# Fitting a minibinder to the strand edge of a GYD domain protein

The edge of a β-strand offers backbone hydrogen bonds, but almost any other strand can supply the partners. Specific recognition also needs side chains that suit the surroundings. On this bacterial GYD domain-containing protein, those surroundings mix greasy, polar and charged groups, so an 83-residue minibinder had to satisfy several chemistries at once.

Target sequence: MIFHITSQHDYESCEGTQEQRGEDVRPRSERQQWVEGNDKVKVIGAYGYQTQHRYYAIVEADDYADVQALFSAAGHIRAGEVEVVPVNDAIAKRKEFGEWGKYPV

Starting binder: DERARRRRERRRLRALRRLVERVQEKIKENFPGAEIEVDVTPLAPLGDNQARYRVRFRFTDPDDPNGPGARRVQTFIFVIDDD

All structures and outcomes here were computed, and none was tested by experiment.

In the starting model, the binder's third strand paired with target V82 and V84. Its first helix lay against target Y64, A65, Q68 and S72, while binder F31 and F59 met target I77. Each design was built on and compared with the best one so far, called the reference, which was initially the starting binder.

## L19R/K26R

L19R/K26R scored below the reference and was dropped. In the binder's first helix, R19 still lay against target Y64, while R26 kept the contact with target A65 and added a salt bridge to D66. Placing a charge where leucine had covered an aromatic ring may have cost more than the bridge returned, though the two effects were not separated.

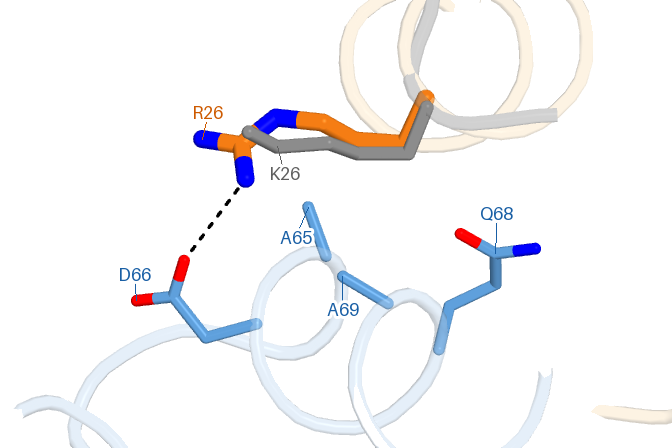
K26R near target A65, D66, Q68 and A69, with the old side chain in gray, the new one in orange and target residues in blue. Dashes in these pictures mark polar contacts in a single prediction; only those that persist from model to model count as bonds in the text.

## F31V/F78L

F31V/F78L was a large predicted loss. Binder F31, in a loop, had rested against target S72, I77 and R78, and binder F78, in the third strand, against target Y64. With both rings replaced by smaller side chains, the binder could not be placed reliably. Reduced hydrophobic coverage is a plausible cause, but there were no trustworthy new contacts to inspect.

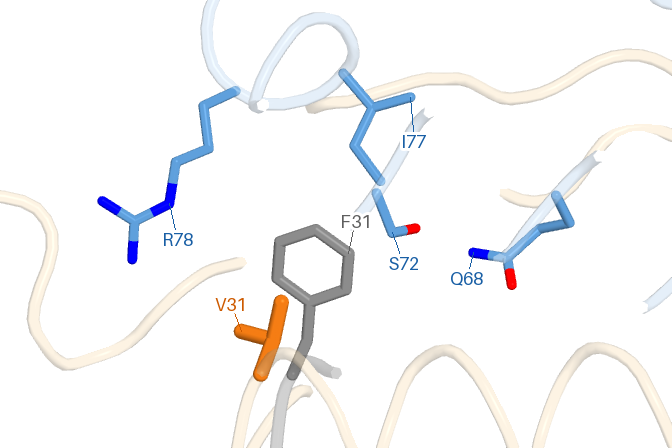
F31V with target Q68, S72, I77 and R78.

## G67R/F76M

G67R/F76M was predicted to be beneficial and became the reference. The binder's loop glycine had made no lasting contact, whereas R67 formed a salt bridge with target D10, leaned on E12 and hydrogen-bonded to S13. A long cationic side chain suits such an acidic patch.

In the third strand, M76 retained the phenylalanine's contacts with target Y64 and V84 but not Q68. Binder D64 also gained a salt bridge to target R78, while hydrogen bonds to target Q68 and Y64 were lost. The gain belongs to the pair of mutations.

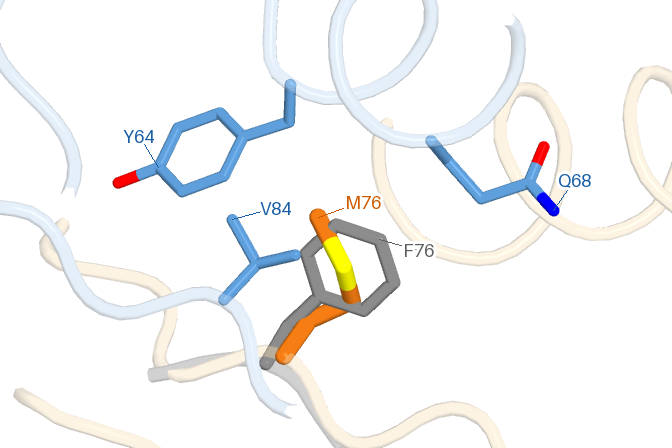
F76M beside target Y64, Q68 and V84.

## R22H/I77M

R22H/I77M scored far below the reference. In the helix, H22 traded arginine's salt bridge with target D63 for a hydrogen bond and touched A65. In the strand, binder M77 kept the backbone pairing with target V84 and the contact with V85, but lost P86. Several helix contacts disappeared too. Isoleucine's branched shape favors strands and may have fitted better here, although either mutation could have contributed.

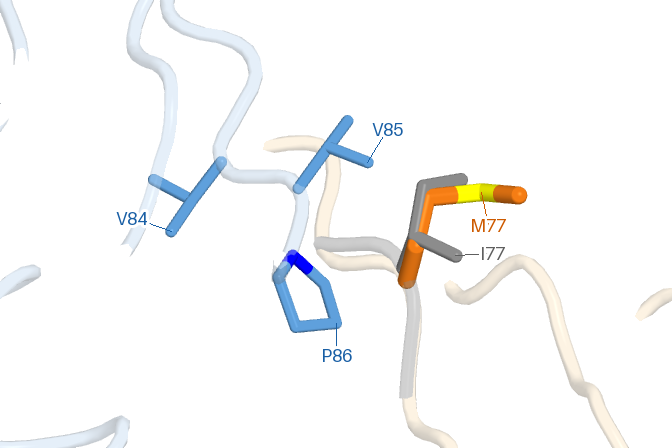
Binder I77M alongside target V84, V85 and P86.

## F59N/F78Y

F59N/F78Y made a poorer predicted binder. F59, in the binder's second strand, had covered target I77, which the small, polar N59 only grazed. Binder F31 lost its hold on that isoleucine as well. Since binder Y78 preserved the contact with target Y64, uncovering target I77 seems the likelier explanation.

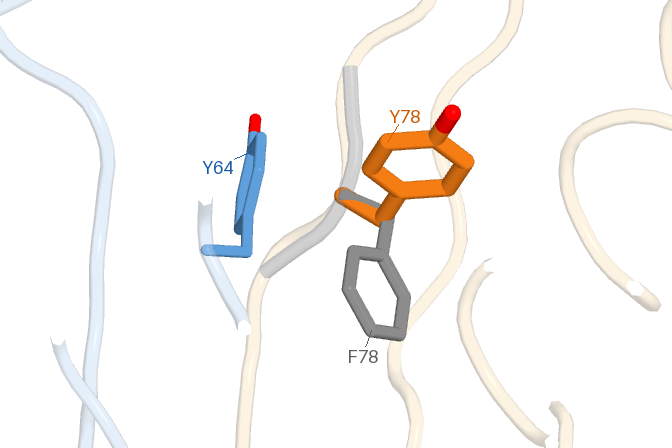
F78Y next to target Y64.

## V23A/Q74L

V23A/Q74L brought a large predicted gain and became the new reference, retaining G67R/F76M. Binder Q74, in the third strand, had lain against target Q68, I77 and V82, with a hydrogen bond to the V82 backbone. L74 gave up that bond but kept the same neighbors, offering the isoleucine and valine a fully nonpolar partner.

In the helix, V23 had touched target A65 and Q68, whereas the smaller A23 hydrogen-bonded to Q68 through its backbone. Binder K26 now reached target Q68, and binder N66 bonded to target E23, though some helix packing was lost. Better hydrophobic matching and a reseated helix may both have helped.

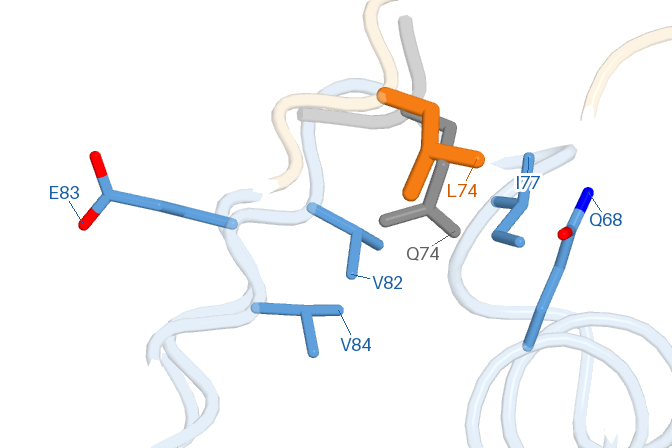
Q74L among target Q68, I77, V82, E83 and V84.

## L74E/M76F

L74E/M76F was predicted to be strongly deleterious. Binder E74 hydrogen-bonded to target S72 and still touched I77, but left Q68 and V82. Next along that face of the strand, F76 exchanged methionine's contact with target V84 for F71, I77 and V82, keeping Q68. The binder shifted, and its A23 and N30 lost their hydrogen bonds. A carboxylate beside greasy residues is generally costly, and the rigid ring may have added to the displacement.

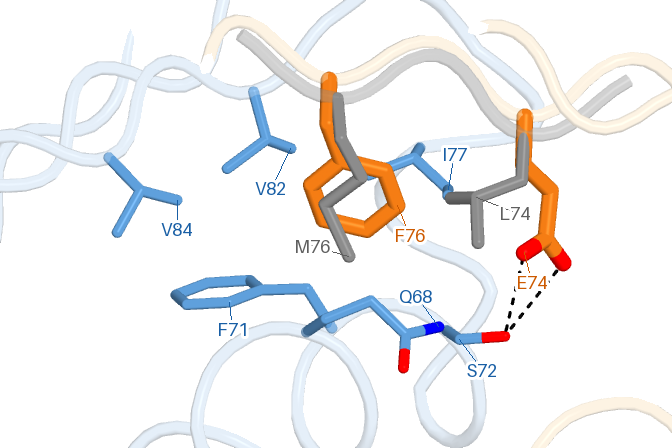
L74E/M76F with target Q68, F71, S72, I77, V82 and V84, the old binder overlaid on the new pose.

## R22N/L74T

R22N/L74T also fell far below the reference in score. Both replacements were shorter: binder N22 scarcely reached target D63 and A65, forfeiting the salt bridge, and T74 only brushed target Q68, I77 and V82. The helix hydrogen bonds from A23 and N30 vanished again. Threonine suits strands, but it was probably too small and polar to replace leucine here.

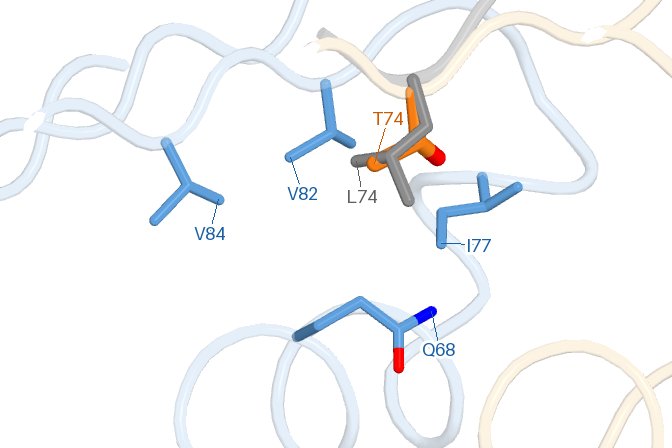
L74T facing target Q68, I77, V82 and V84.

## K26T/L74G

K26T/L74G gave a much poorer predicted binder. In the helix, T26 touched target A69 instead of A65 and Q68, while G74, lacking a side chain, held no stable contact. The pose moved, and binder V73 lost its backbone bond to target G80. Every replacement of L74 had now accompanied a large loss, suggesting an anchoring role, although each came with a second mutation.

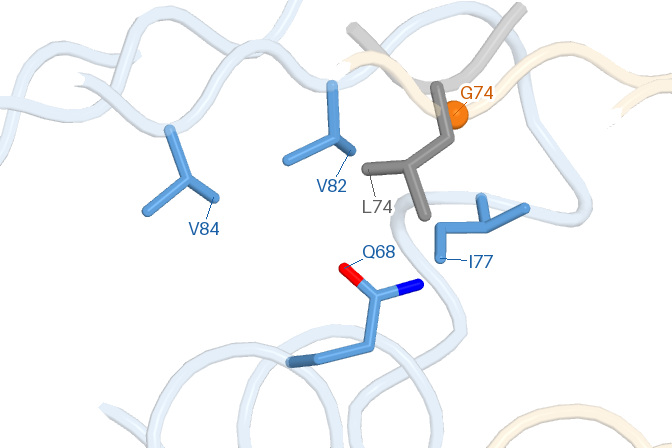
L74G with target Q68, I77, V82 and V84.

## G47E/R71P

G47E/R71P was predicted to be neutral, so the reference stayed. Both binder positions sat in loops. Position 47 made no persistent contact with either residue, and position 71 merely skimmed target G80 before and after. The salt bridge from binder D64 to target R78 disappeared without an evident penalty, suggesting that it was dispensable.

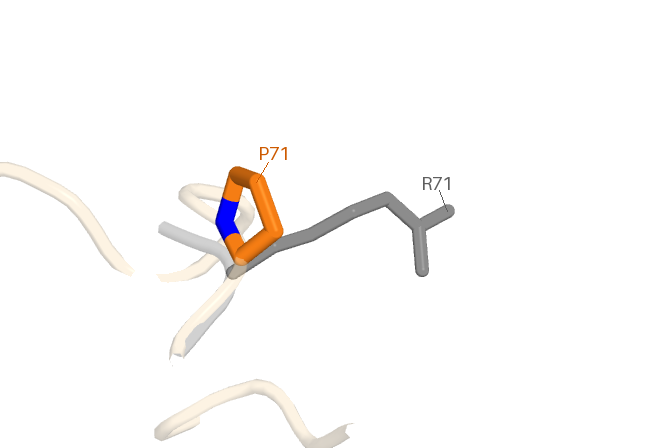
R71P, with no target residue close enough to be drawn.

## N66K/F78L

N66K/F78L scored about level with the reference and was not kept. Binder N66 had touched target Q18 and hydrogen-bonded to E23. K66 instead formed a salt bridge with E23 and bonded to the target's D24 backbone, perhaps an even trade on a loop where water competes for charges.

Binder L78 still packed against target Y64. This tolerance makes F31V the stronger suspect in the earlier F31V/F78L loss, although the reference had changed since then.

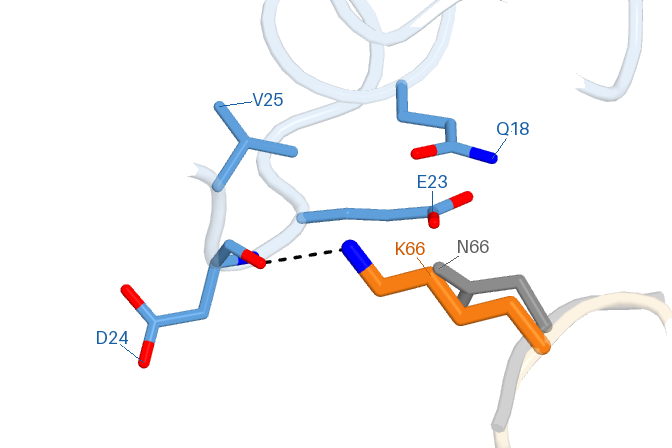
N66K near target Q18, E23, D24 and V25.

## F31Y/F78S

A large predicted loss followed F31Y/F78S. Binder Y31 rested on target R78 as phenylalanine had, but binder S78 hardly reached target Y64. Although binder L19 and M76 picked up contact with that tyrosine, M76 lost target V84. Together with the tolerated leucine, this suggests that binder position 78 needed nonpolar bulk more than aromaticity. A cost from the hydroxyl of Y31 remains possible.

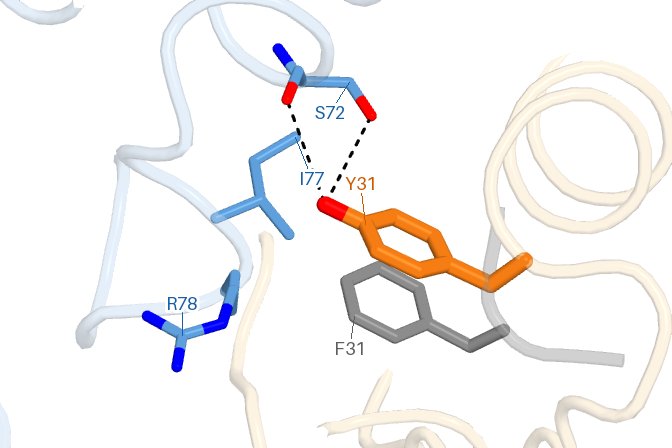
F31Y beside target S72, I77 and R78.

## R22Q/V79T

R22Q/V79T left the predicted binding essentially unchanged and was set aside. Binder Q22 replaced the salt bridge to target D63 with a hydrogen bond and stayed against A65. In the strand, T79 preserved the backbone bond to target Y64 but lost contact with P86.

A positive charge at position 22 therefore looked optional. Histidine had made similar contacts, which shifts suspicion for the R22H/I77M loss toward the methionine.

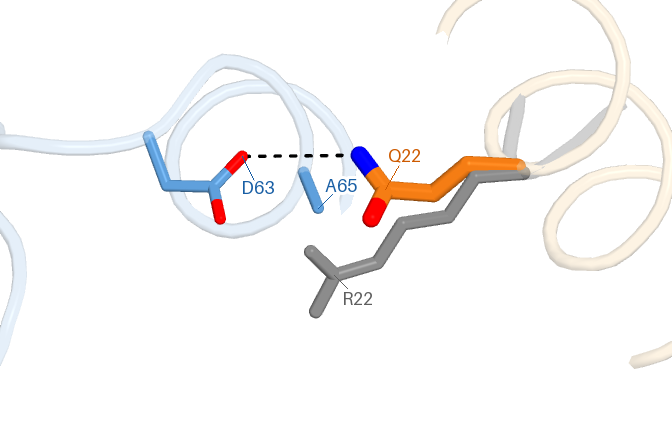
R22Q next to target D63 and A65.

## K26R/N30A

K26R/N30A produced neither a clear predicted gain nor a loss, and the reference stood. In the helix, R26 kept lysine's contacts with target A65 and Q68 and added a hydrogen bond to the A65 backbone. A30 gave up asparagine's bond to target S72. These effects may have cancelled, or both may have been small. Arginine's acceptability here points toward L19R in the first design's loss, though in a different background.

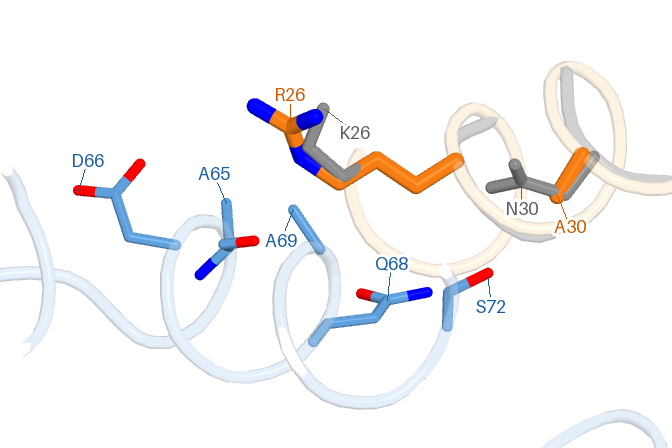
K26R/N30A with target A65, D66, Q68, A69 and S72.

## D64S/R72Y

D64S/R72Y was predicted to be deleterious. In the binder loop, S64 lost the salt bridge to target R78. In the strand, Y72 kept the hydrogen bond to that residue's backbone, packed against it and target A79, and removed a close pairing of positive charges. Binder N66 also lost its bond to target E23. Since the D64 bridge had previously gone without penalty, the contacts do not clearly explain this result.

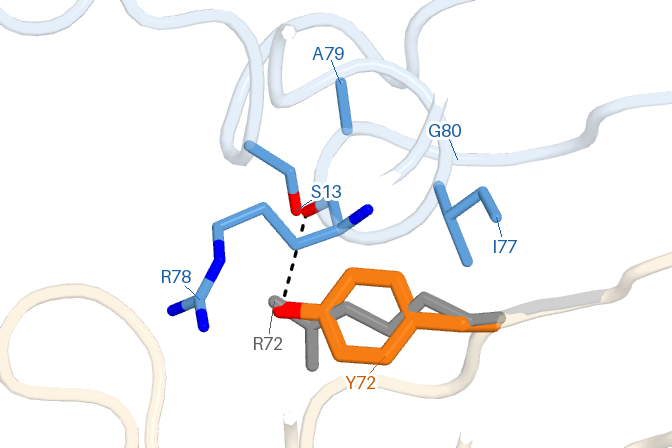
R72Y near target S13, I77, R78, A79 and G80.

## F31R/R67Q

F31R/R67Q scored below the reference. Binder R31 still lay against target R78, but now brought a like charge close to it. Binder Q67 lost the salt bridge to target D10 and the hydrogen bond to S13, making only glancing contact with E12, S13 and Q18. The design thus added a repulsion and removed an attraction, either of which could account for the loss.

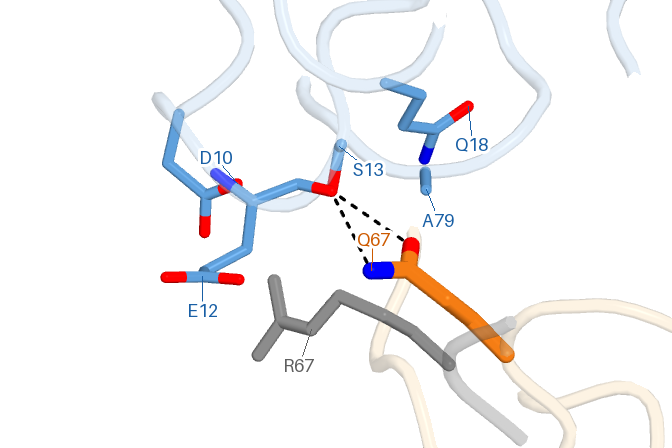
R67Q with target D10, E12, S13, Q18 and A79.

## R72H/M76L

R72H/M76L was a predicted loss. Binder H72 kept both the packing and the backbone hydrogen bond with target R78, without the like-charge pairing. L76 retained target V84 but lost Q68, perhaps because branched leucine lacks methionine's reach. Neither replacement of R72 came with a gain, so its apparent repulsion may have mattered little.

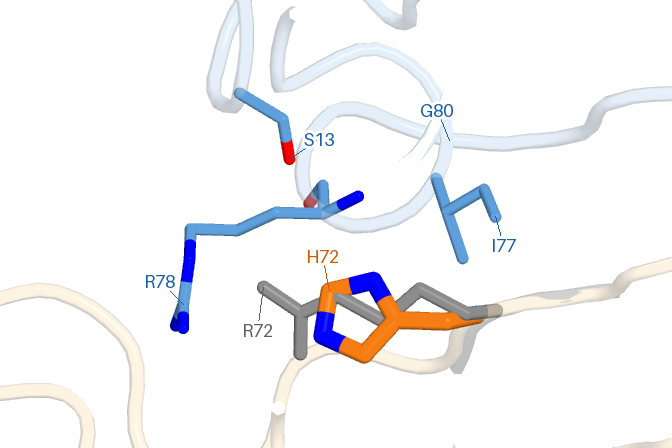
R72H beside target S13, I77, R78 and G80.

## What this target wants from a binder

The best design carried V23A/G67R/Q74L/F76M. It scored far above the starting binder, with a confidently predicted interface.

Final binder: DERARRRRERRRLRALRRLVERAQEKIKENFPGAEIEVDVTPLAPLGDNQARYRVRFRFTDPDDPNRPGARRVLTMIFVIDDD

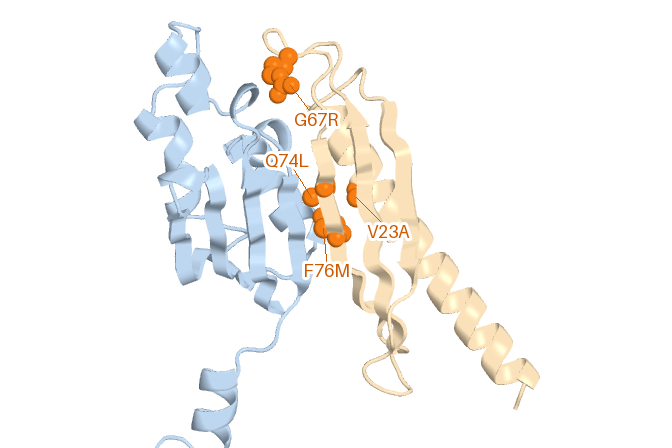
The final complex, with the target in pale blue, the binder in pale orange and side chains that differ from the start as orange spheres.

The predictions favor a binder strand whose V73, T75 and I77 pair with the backbone of target G80, V82 and V84, supported by nonpolar side chains. The strongest case is for leucine at binder position 74, against target Q68, I77 and V82. Methionine at 76 and isoleucine at 77 are worth keeping, as is phenylalanine or leucine at 78 to cover target Y64. Because mutations came in pairs, these individual preferences remain inferences.

Around that strand, the models favor phenylalanines at binder 31 and 59, facing target R78 and I77, and alanine at 23 beside target Q68. They also favor arginine at binder 67 for the acidic patch at target D10 and E12, and retaining R72. There appears to be more freedom in the binder elsewhere: arginine or glutamine at 22, lysine or arginine at 26, and asparagine or lysine at 66.

The predictions argue against small or charged residues at binder 74, small polar ones at 59 or 78, and valine or arginine at 31. An extra salt bridge did not by itself bring a predicted gain, so the nonpolar fit around the paired strand deserves priority.